Maturing a nanobody against a goby lectin domain, one variant at a time

Target, a bulb-type lectin domain-containing protein from Gobiidae (possibly one domain of it): MRALQSHSRPTLTLTCALCRTMSRTSISTNQELRCGEFIESLNGEYYAIMQHDSNMVVYKRDHGPVWATGTNQCSGTRLVVQSDGDLVLFDSEKSVVWHSCSHVEPLSSTMRLTMCNNGELCLDNDGDTIWSSRANVEEKKK
Starting nanobody, 113 residues, numbered sequentially along the chain: QVQLQESGGGLVQPGGSLRLSCAASGTSSNFFFAGWYRQAPGKERELVASIVPDDSTYYAESVEGRFTISRDNVKNTLYLQMNSLKPEDTAMYYCRDEIRDSWGQGTQVTVSS

This is the structural model for those sequences.
């Protein structure tokens, strides 16, 4: 182990990467994306960006937007993963600007919103997908 | 992996204009999601303007209508056009590649008579 790592980078990377160089691929229960924040797919091809114009947009690198909440004329400031399974865009007065309508029972602490490698923004409850930014109609019908 | 260098700062009178540039170099030098920030003495660094991948822009309320962010993908350069400058705009200005979390070293803008 010592050989390739003649450089103390693995140790510094673990400390510094947690602070600066590693992008998140997901957020979990009660976490949020605030304006200017994003999550990135593991393959680096997709970004879900909470924009300062209130729109939440999934971009494919070098191609442009592939999905959005369409809230760019609203006052949304944070996208929240709630323990009730709803993904909610709130304004600064806690009014709902947009939501996924993916409520589940019971409440869960194992929600996770992931920017997936296939370009879907997916909300999972304990590993089971309860919402995604794309309809899977064609997969299920045929 | 990306290196950023700001230029275009200087001393200007109130009401004047400046154009800041941020040149990107390195293996991944295109601006995808980027911004201009500023820090005045004794204050926190604040977002001034942001540009997102579809070229939509955002501006802090204090600069709306006076500042314009843009980019040139051929030159790998981010710009901030600053018009109608006020003493309150005096600060060190930084560009940032939001995806790479990379910052330039800054360029000083001073607005005084």
């Amino acid at each position: 182990m010592r050989a390739l790592q003649s450089h103390s980078r693995p140790t510094l990377t673990l400390t510094c990467a947690l602070c600066r160089t590693m992008s998140r691929t997901s957020i979990s229960t009660n976490q949020e994306l605030r304006c200017g924040e994003f999550i990135e797919s593991l393959n680096g091809e997709y970004y879900a960006i909470m924009q300062h114009d209130s729109n939440m947009v999934v971009y494919k690198r070098d191609h442009g937007p592939v999905w959005a909440t369409g809230t760019n004329q609203c006052s949304g400031t944070r996208l929240v993963v709630q323990s009730d399974g709803d993904l909610v865009l709130f304004d600064s007065e806690k009014s709902v600007v947009w939501h996924s309508c993916s409520h589940v029972e019971p409440l869960s602490s194992t929600m996770r919103l992931t920017m997936c490698n296939n370009g879907e923004l997916c909300l999972d409850n304990d590993g089971d997908t309860i919402w995604s930014s794309r309809a899977n109609v064609e997969e299920k019908k045929k | 992996q990306v290196q950023l260098q700001e230029s275009g700062g200087g001393l200007v009178q109130p009401g004047g204009s400046l154009r800041l540039s941020c040149a990107a170099s390195g293996t991944s030098s295109n601006f995808f999601f980027a911004g201009w920030y500023r820090q005045a003495p004794g204050k926190e660094r604040e977002l001034v303007a942001s540009i997102v991948p579809d070229d939509s822009t955002y501006y802090a309320e204090s600069v709306e209508g006076r500042f314009t962010i843009s980019r040139d993908n051929v030159k790998n350069t981010l710009y901030l056009q600053m018009n109608s400058l006020k003493p309150e705009d005096t600060a060190m200005y930084y560009c940032r590649d939001e995806i790479r979390d990379s910052w330039g070293q800054g360029t000083q803008v001073t607005v005084s008579s």

Everything here, structures and outcomes alike, is computed; nothing has been measured at the bench, and whether any of these designs really binds is unknown.

The site on the target is a patch of strands edged by loops. The strands supply G36, F38, Y47, I49, M50, Q51 and Y59, a largely greasy and aromatic surface with a polar spot at Q51. The loops add T21, C35, H52, D53 and R61, so the rim carries both a negative charge (D53) and a positive one (R61).

In the starting model, the binder's CDR1 places F32 against target Y47 and R61, and F33 against G36 and I49. In CDR2, V52 touches Q51, P53 sits on I49 and Y59, D54 lies against Y59 and P65, and Y58 meets H52. I99 in CDR3 covers F38 and Y47, while the framework residue L47 reaches H52. Each variant below is compared with the parent, meaning the best design so far, and a mutation is kept only if its variant becomes the new parent.

The opening variant is P53V, in CDR2. In the parent, P53 rests on target I49 and Y59. Valine is also small and hydrophobic, but lacks proline's ring. The calculation strongly disfavors the swap, and the parent stays. The model cannot place V53 with confidence, so there are no new contacts to read; a likely reason is that the loop loses proline's rigidity.

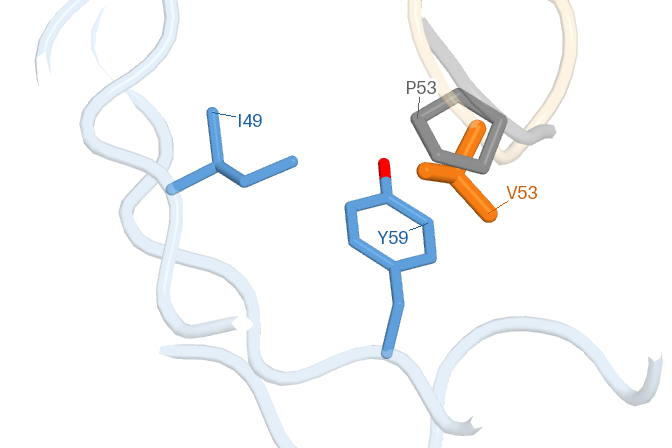
Close-up of P53V laid onto the earlier design's pose, with the old side chain gray, the new one orange and target residues I49 and Y59 blue. Throughout, dashed lines are the polar contacts of just the one model drawn; some don't hold up in repeat predictions, and the text doesn't count them.

Next come S28T and N30S together, in CDR1. Neither S28 nor N30 has a lasting contact with the target. The pair is favored by the calculation, by a plain margin, and both mutations carry forward into a new parent. T28 and S30 make no steady contact either, so the interface doesn't explain the gain, and the two contributions can't be separated.

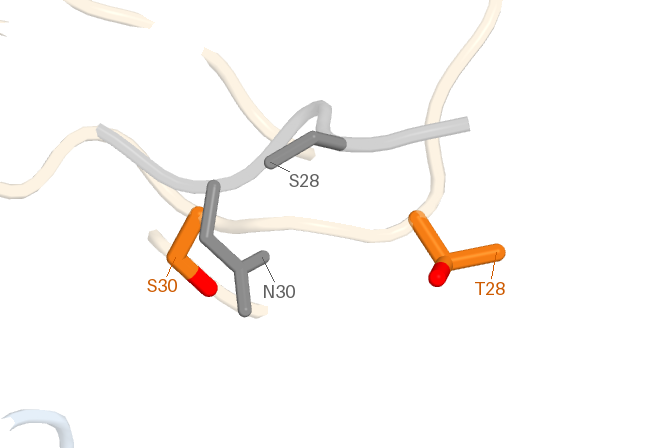
Close-up of S28T and N30S, with the old binder laid onto the new pose and no target residue near enough to be drawn.

V52Y returns to CDR2. V52 touches only target Q51, and tyrosine brings a much larger, aromatic side chain with a hydroxyl group. This mutation is predicted to strengthen binding by a large margin, and it becomes part of the parent. Y52 now lies against I49, Q51 and H52, and its side chain hydrogen-bonds to both the backbone and the side chain of H52. The pose shifts: D54 hydrogen-bonds to Y59 and comes near the like-charged D53, S56 hydrogen-bonds to Q51, and L47 leaves H52. Tyrosine probably suits this spot because it combines greasy surface with a polar group.

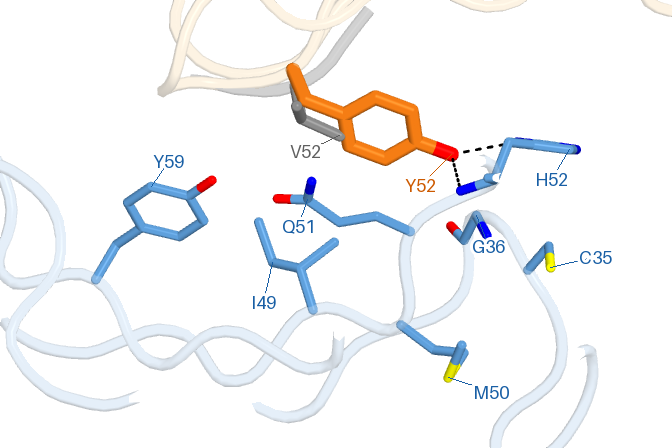
Close-up of V52Y with target residues C35, G36, I49, M50, Q51, H52 and Y59.

D54V tests a neighbor. In the new parent, the D54 side chain hydrogen-bonds to target Q51 and Y59, its backbone also bonds to Y59, and it packs against that tyrosine. Yet it sits close to D53, another negative charge, so removing its own charge might look attractive. The predicted effect is negative, and large; D54 is retained. V54 turns to P65 instead, the pose moves, and Y52 loses its packing on H52 while L47 regains that residue. Valine's side chain can't form hydrogen bonds, which likely costs more than the easing of repulsion returns.

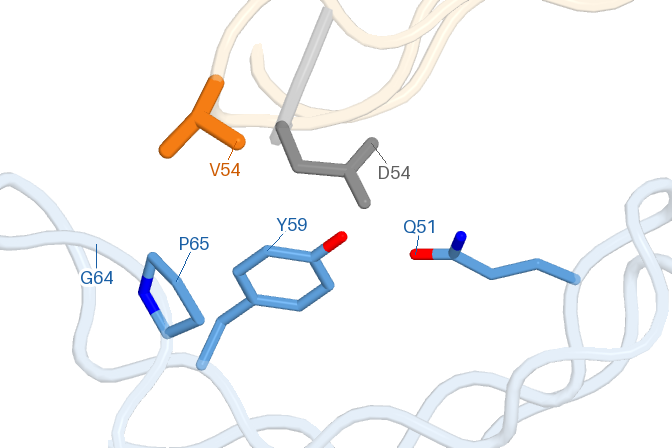
Close-up of D54V with target residues Q51, Y59, G64 and P65.

F33L and Y52V are tried together. F33 covers target G36 and I49, while Y52 holds the H52 contacts just described. The double variant is expected to hurt binding badly, so neither mutation is kept. L33 keeps I49 but not G36, V52 is back to Q51 alone, and S56 loses its bond to Q51. The earlier V52Y variant isolates tyrosine's advantage over valine at 52, so reversing it plausibly contributes; the share due to F33L is unknown.

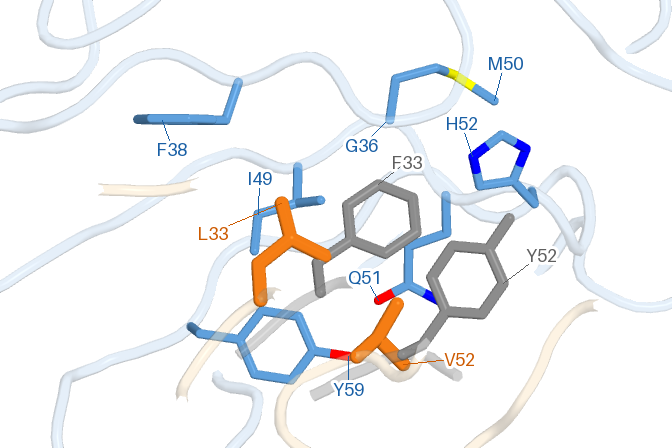
Close-up of F33L and Y52V with target residues G36, F38, I49, M50, Q51, H52 and Y59.

D101H moves to CDR3, where D101 just grazes target T21 at the edge of the site. Histidine is larger and can both pack and hydrogen-bond. The calculation sees this change as roughly neutral, and the parent keeps D101. That is instructive, because H101 gains a good deal on paper: hydrogen bonds to the backbone of T21 and S23, and packing on T21, M22 and F38. The contacts don't show why these bring no predicted benefit.

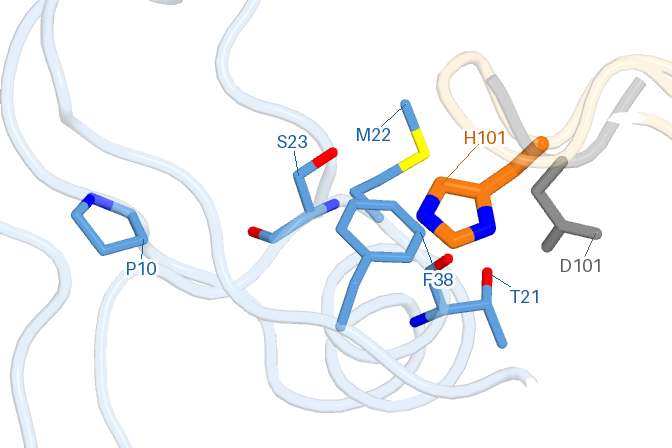
Close-up of D101H with target residues P10, T21, M22, S23 and F38.

D54S and I99T come as a pair. D54 has its bonds to Q51 and Y59, and I99 packs on target F38 and Y47. Serine keeps a polar group without the charge; threonine trades some greasy surface for a hydroxyl. Together they are predicted to weaken binding, plainly though not drastically, and the parent is unchanged. S54 still bonds to and packs on Y59 but loses Q51, as does S56. T99 stays on F38 and Y47 and adds a hydrogen bond to R61. The thinner polar network around Q51 may be the cost, though the pair leaves the blame unassigned.

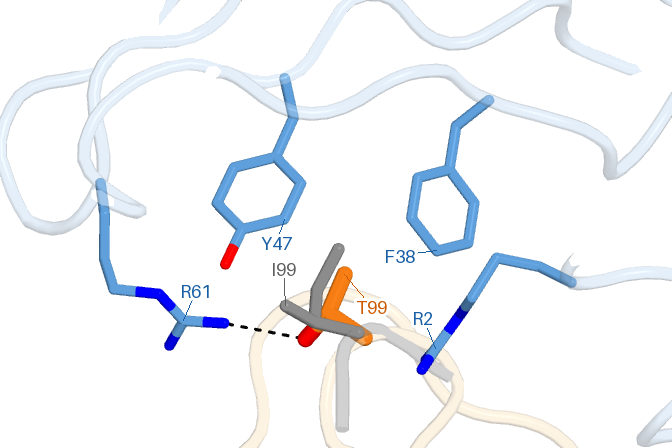
Close-up of I99T with target residues R2, F38, Y47 and R61.

Y52F arrives with D101G. Phenylalanine is tyrosine without the hydroxyl, so it asks what that group is worth to Y52, while D101 has only its slight touch on T21 to lose. The predicted effect is negative and large, and both mutations are dropped. F52 still packs on I49, Q51 and H52, but its hydrogen bonds to H52 are gone; G101 comes near only R20, and the pose shifts. The missing hydroxyl is a reasonable suspect, but D101G could share the blame.

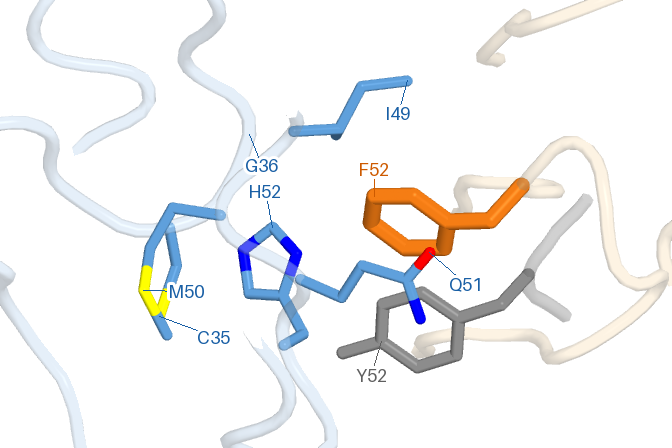
Close-up of Y52F with target residues C35, G36, I49, M50, Q51 and H52.

R100T and D101L alter adjacent CDR3 positions. R100 sits near target R61, a like charge, so threonine should remove some repulsion, and leucine offers a greasy side chain where D101 only brushes T21. The calculation strongly disfavors the combination, and the parent stands. T100 and L101 find no lasting contacts, and the pose shifts so that F32 loses Y59 and Y52 loses its packing on H52. Those losses may explain the result better than the charges do, but they don't reveal which mutation causes them.

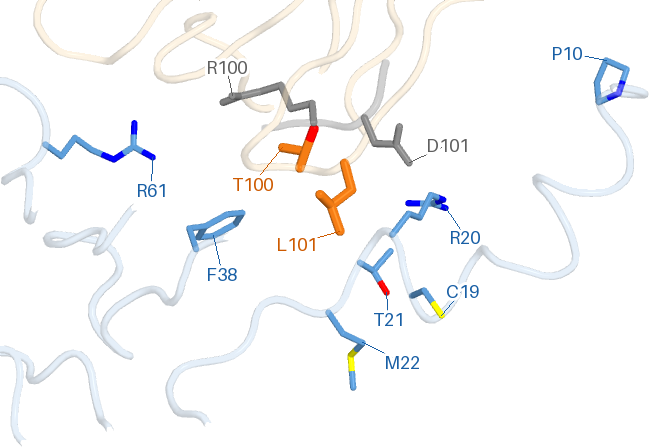
Close-up of R100T and D101L with target residues P10, C19, R20, T21, M22, F38 and R61.

E98W, also in CDR3, replaces a residue that makes only marginal contact with target F38. Tryptophan is the largest side chain available, and aromatic like much of the site. The variant is expected to hurt binding severely, and E98 remains. W98 does find partners, packing on G36 and H52, and F33, L47 and S50 also gain contacts with H52. But Y52 loses its packing on both I49 and H52. The likely reason is size: the bulky ring claims space that Y52 was using.

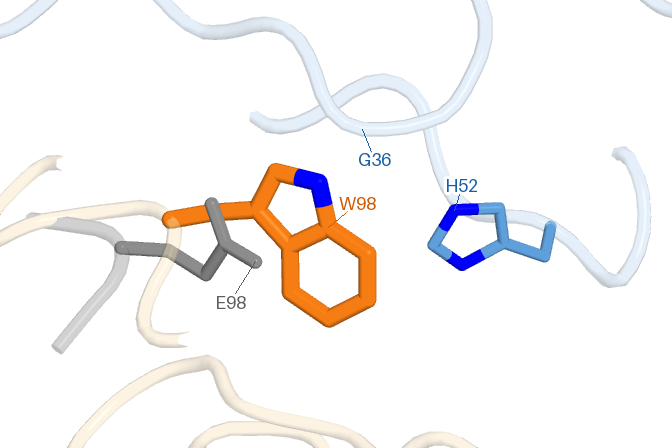
Close-up of E98W with target residues G36 and H52.

P53I and I99L are both hydrophobic replacements for hydrophobic residues. P53 lies on target I49 and Y59, and I99 on F38 and Y47. Even so, the pair is predicted to weaken binding by a wide margin, and is not carried forward. Neither I53 nor L99 can be located reliably in the model. Loss of proline's rigidity would fit both this result and that of P53V, which was tested alone; what I99L does by itself stays open.

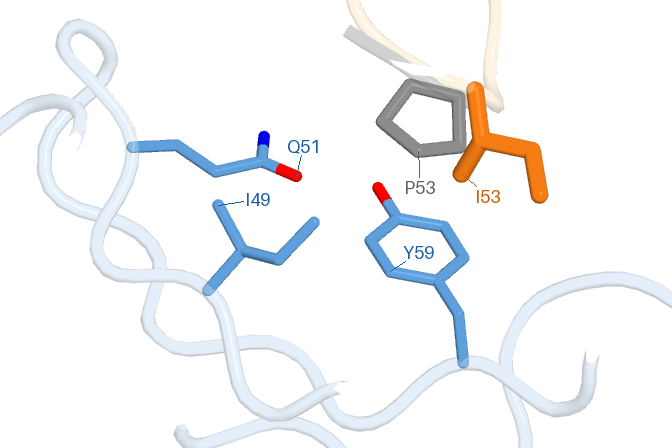
Close-up of P53I laid onto the earlier design's pose, with target residues I49, Q51 and Y59.

D54H and S56G both touch the polar side of CDR2. D54 bonds to target Q51 and Y59, and S56 bonds to Q51. Histidine can still hydrogen-bond; glycine has no side chain to do so. The calculation disfavors the pair heavily, and the parent is kept. H54 swings to G64 and P65, G56 has no steady contact, and Y52 loses I49 and its side-chain bond to H52. Losing the polar contacts with Q51 and Y59 is a plausible cause, not one that can be pinned on either mutation.

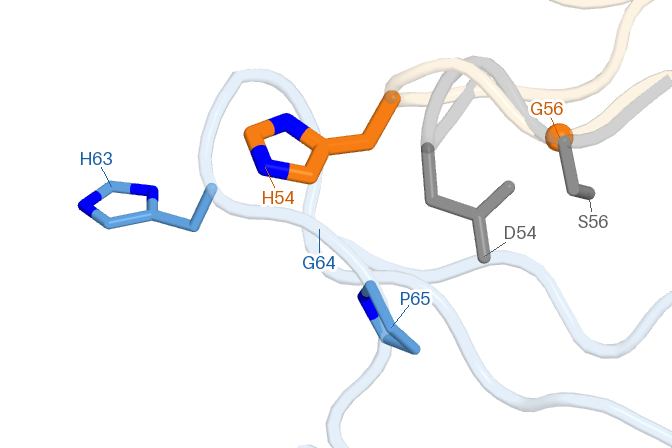
Close-up of D54H and S56G, with the old binder laid onto the new pose and target residues H63, G64 and P65.

F32L is a single mutation in CDR1. F32 packs on target Y47 and Y59, and leucine stays hydrophobic but gives up the aromatic ring. Binding is predicted to weaken greatly, so F32 stays. L32 keeps Y47 and loses Y59, and in the shifted pose Y52 drops I49 and much of its hold on H52. Leucine is smaller and not aromatic, which probably makes it a poorer partner for paired tyrosines.

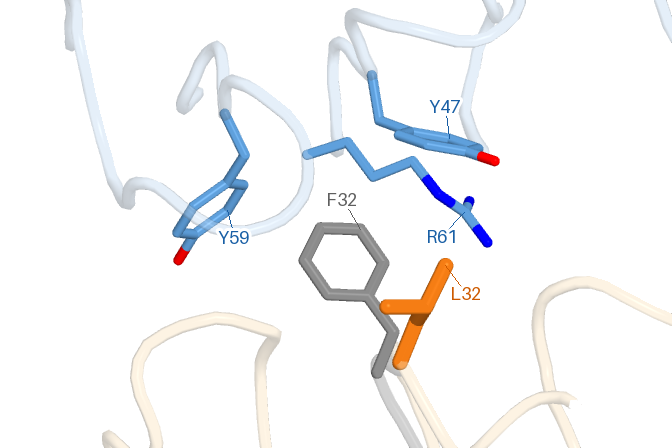
Close-up of F32L with target residues Y47, Y59 and R61.

F33L returns, this time with D54G. F33 covers target G36 and I49, and D54 supplies the bonds to Q51 and Y59. A large negative effect is predicted, and the parent is unchanged. L33 again holds I49 but not G36, G54 touches nothing steadily, and both F32 and Y52 lose packing. Glycine has no side chain to replace aspartate's bonds, which likely matters, but F33L has still not been seen alone.

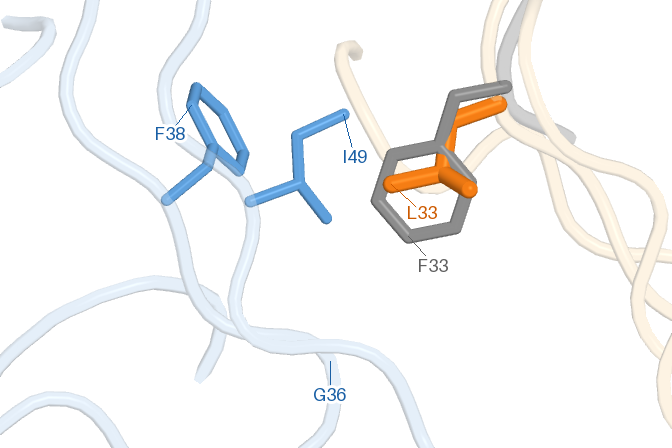
Close-up of F33L with target residues G36, F38 and I49.

F32S and Y58G remove two aromatic side chains at once: F32, which packs on target Y47 and Y59, and Y58, which packs on H52. The pair is strongly disfavored by the calculation, and both aromatics are retained. The model has no dependable position for S32 or G58. Losing so much aromatic surface is the probable reason, without showing how much each residue contributes.

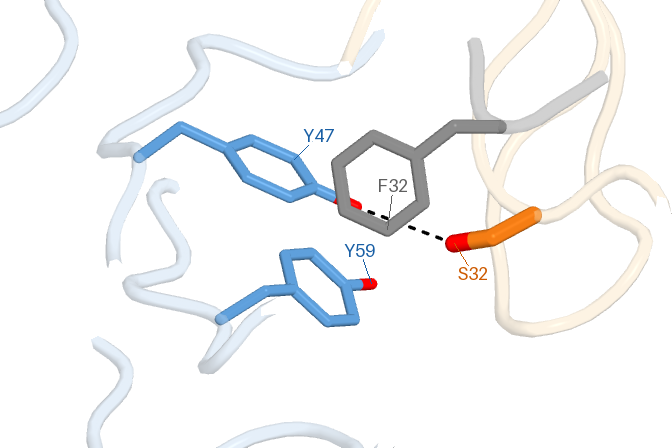
Close-up of F32S with target residues Y47 and Y59.

Y52E puts a negative charge where Y52 packs on target I49, Q51 and H52 and hydrogen-bonds to H52. Glutamate can still hydrogen-bond, but it isn't aromatic. It is predicted to weaken binding by a large margin, and Y52 stays. E52 packs on Q51 and bonds to the backbone of H52, but loses I49 and sits near D53. Repulsion between those like charges likely adds to the loss of greasy contact.

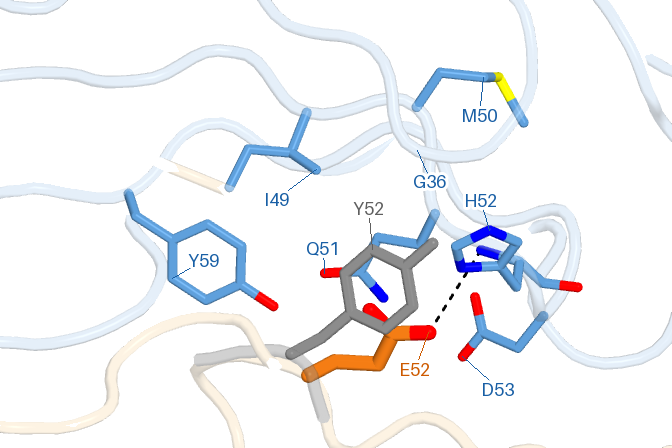
Close-up of Y52E with target residues G36, I49, M50, Q51, H52, D53 and Y59.

Y58L and D101V swap a tyrosine that packs on target H52, and an aspartate that skims T21, for aliphatic side chains. The calculation rates the pair far below the parent, which is kept. Neither L58 nor V101 has a trustworthy position. The loss of an aromatic partner for H52 may contribute, but the effects are not separated.

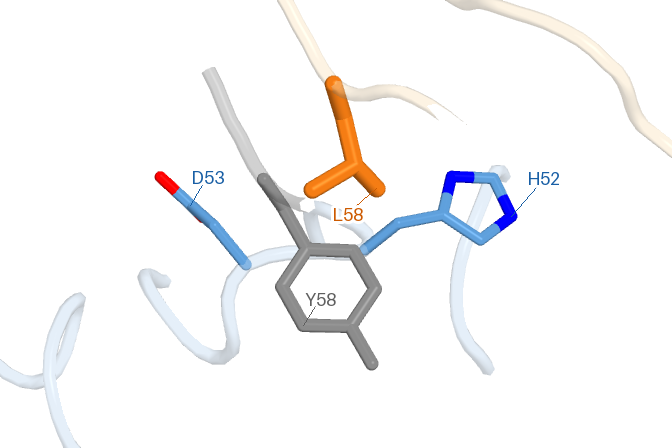
Close-up of Y58L with target residues H52 and D53.

The best design overall is therefore the start plus S28T, N30S and V52Y, predicted to be far better than the start: QVQLQESGGGLVQPGGSLRLSCAASGTTSSFFFAGWYRQAPGKERELVASIYPDDSTYYAESVEGRFTISRDNVKNTLYLQMNSLKPEDTAMYYCRDEIRDSWGQGTQVTVSS

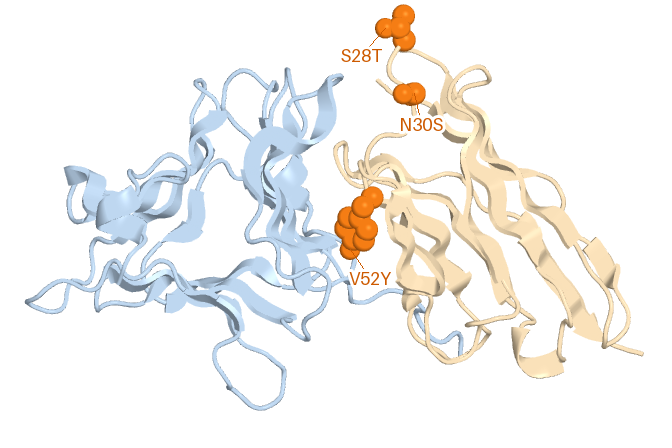
The whole complex, with the target pale blue, the binder pale orange and the side chains that differ from the start shown as orange spheres.

What the predictions favor for this target is an aromatic and polar CDR2 supported by greasy residues on either side. Position 52 is the clearest case: it wants tyrosine, which covers I49, Q51 and H52 and also hydrogen-bonds to H52. Valine and glutamate each fall well short, and phenylalanine does too, though only tested alongside D101G. Position 54 favors aspartate for its bonds to Q51 and Y59, despite nearby D53; valine alone is much worse, and serine, histidine and glycine all lose in pairs, serine least heavily. Position 53 favors proline, since valine alone fails and isoleucine fails in a pair.

In CDR1, F32 should remain a large aromatic facing Y47 and Y59. F33, Y58 and I99 look worth keeping for their contacts with G36 and I49, with H52, and with F38 and Y47, but they were changed only in pairs, so the evidence is weaker. The same doubt covers S56 and R100. At 98, avoid a bulky tryptophan that disturbs Y52. Position 101 accepts histidine without predicted gain, while its other replacements were tested only in losing pairs. Finally, S28T with N30S is a reminder that a favorable prediction can come without any visible contact, just as H101 shows that added contacts need not bring one.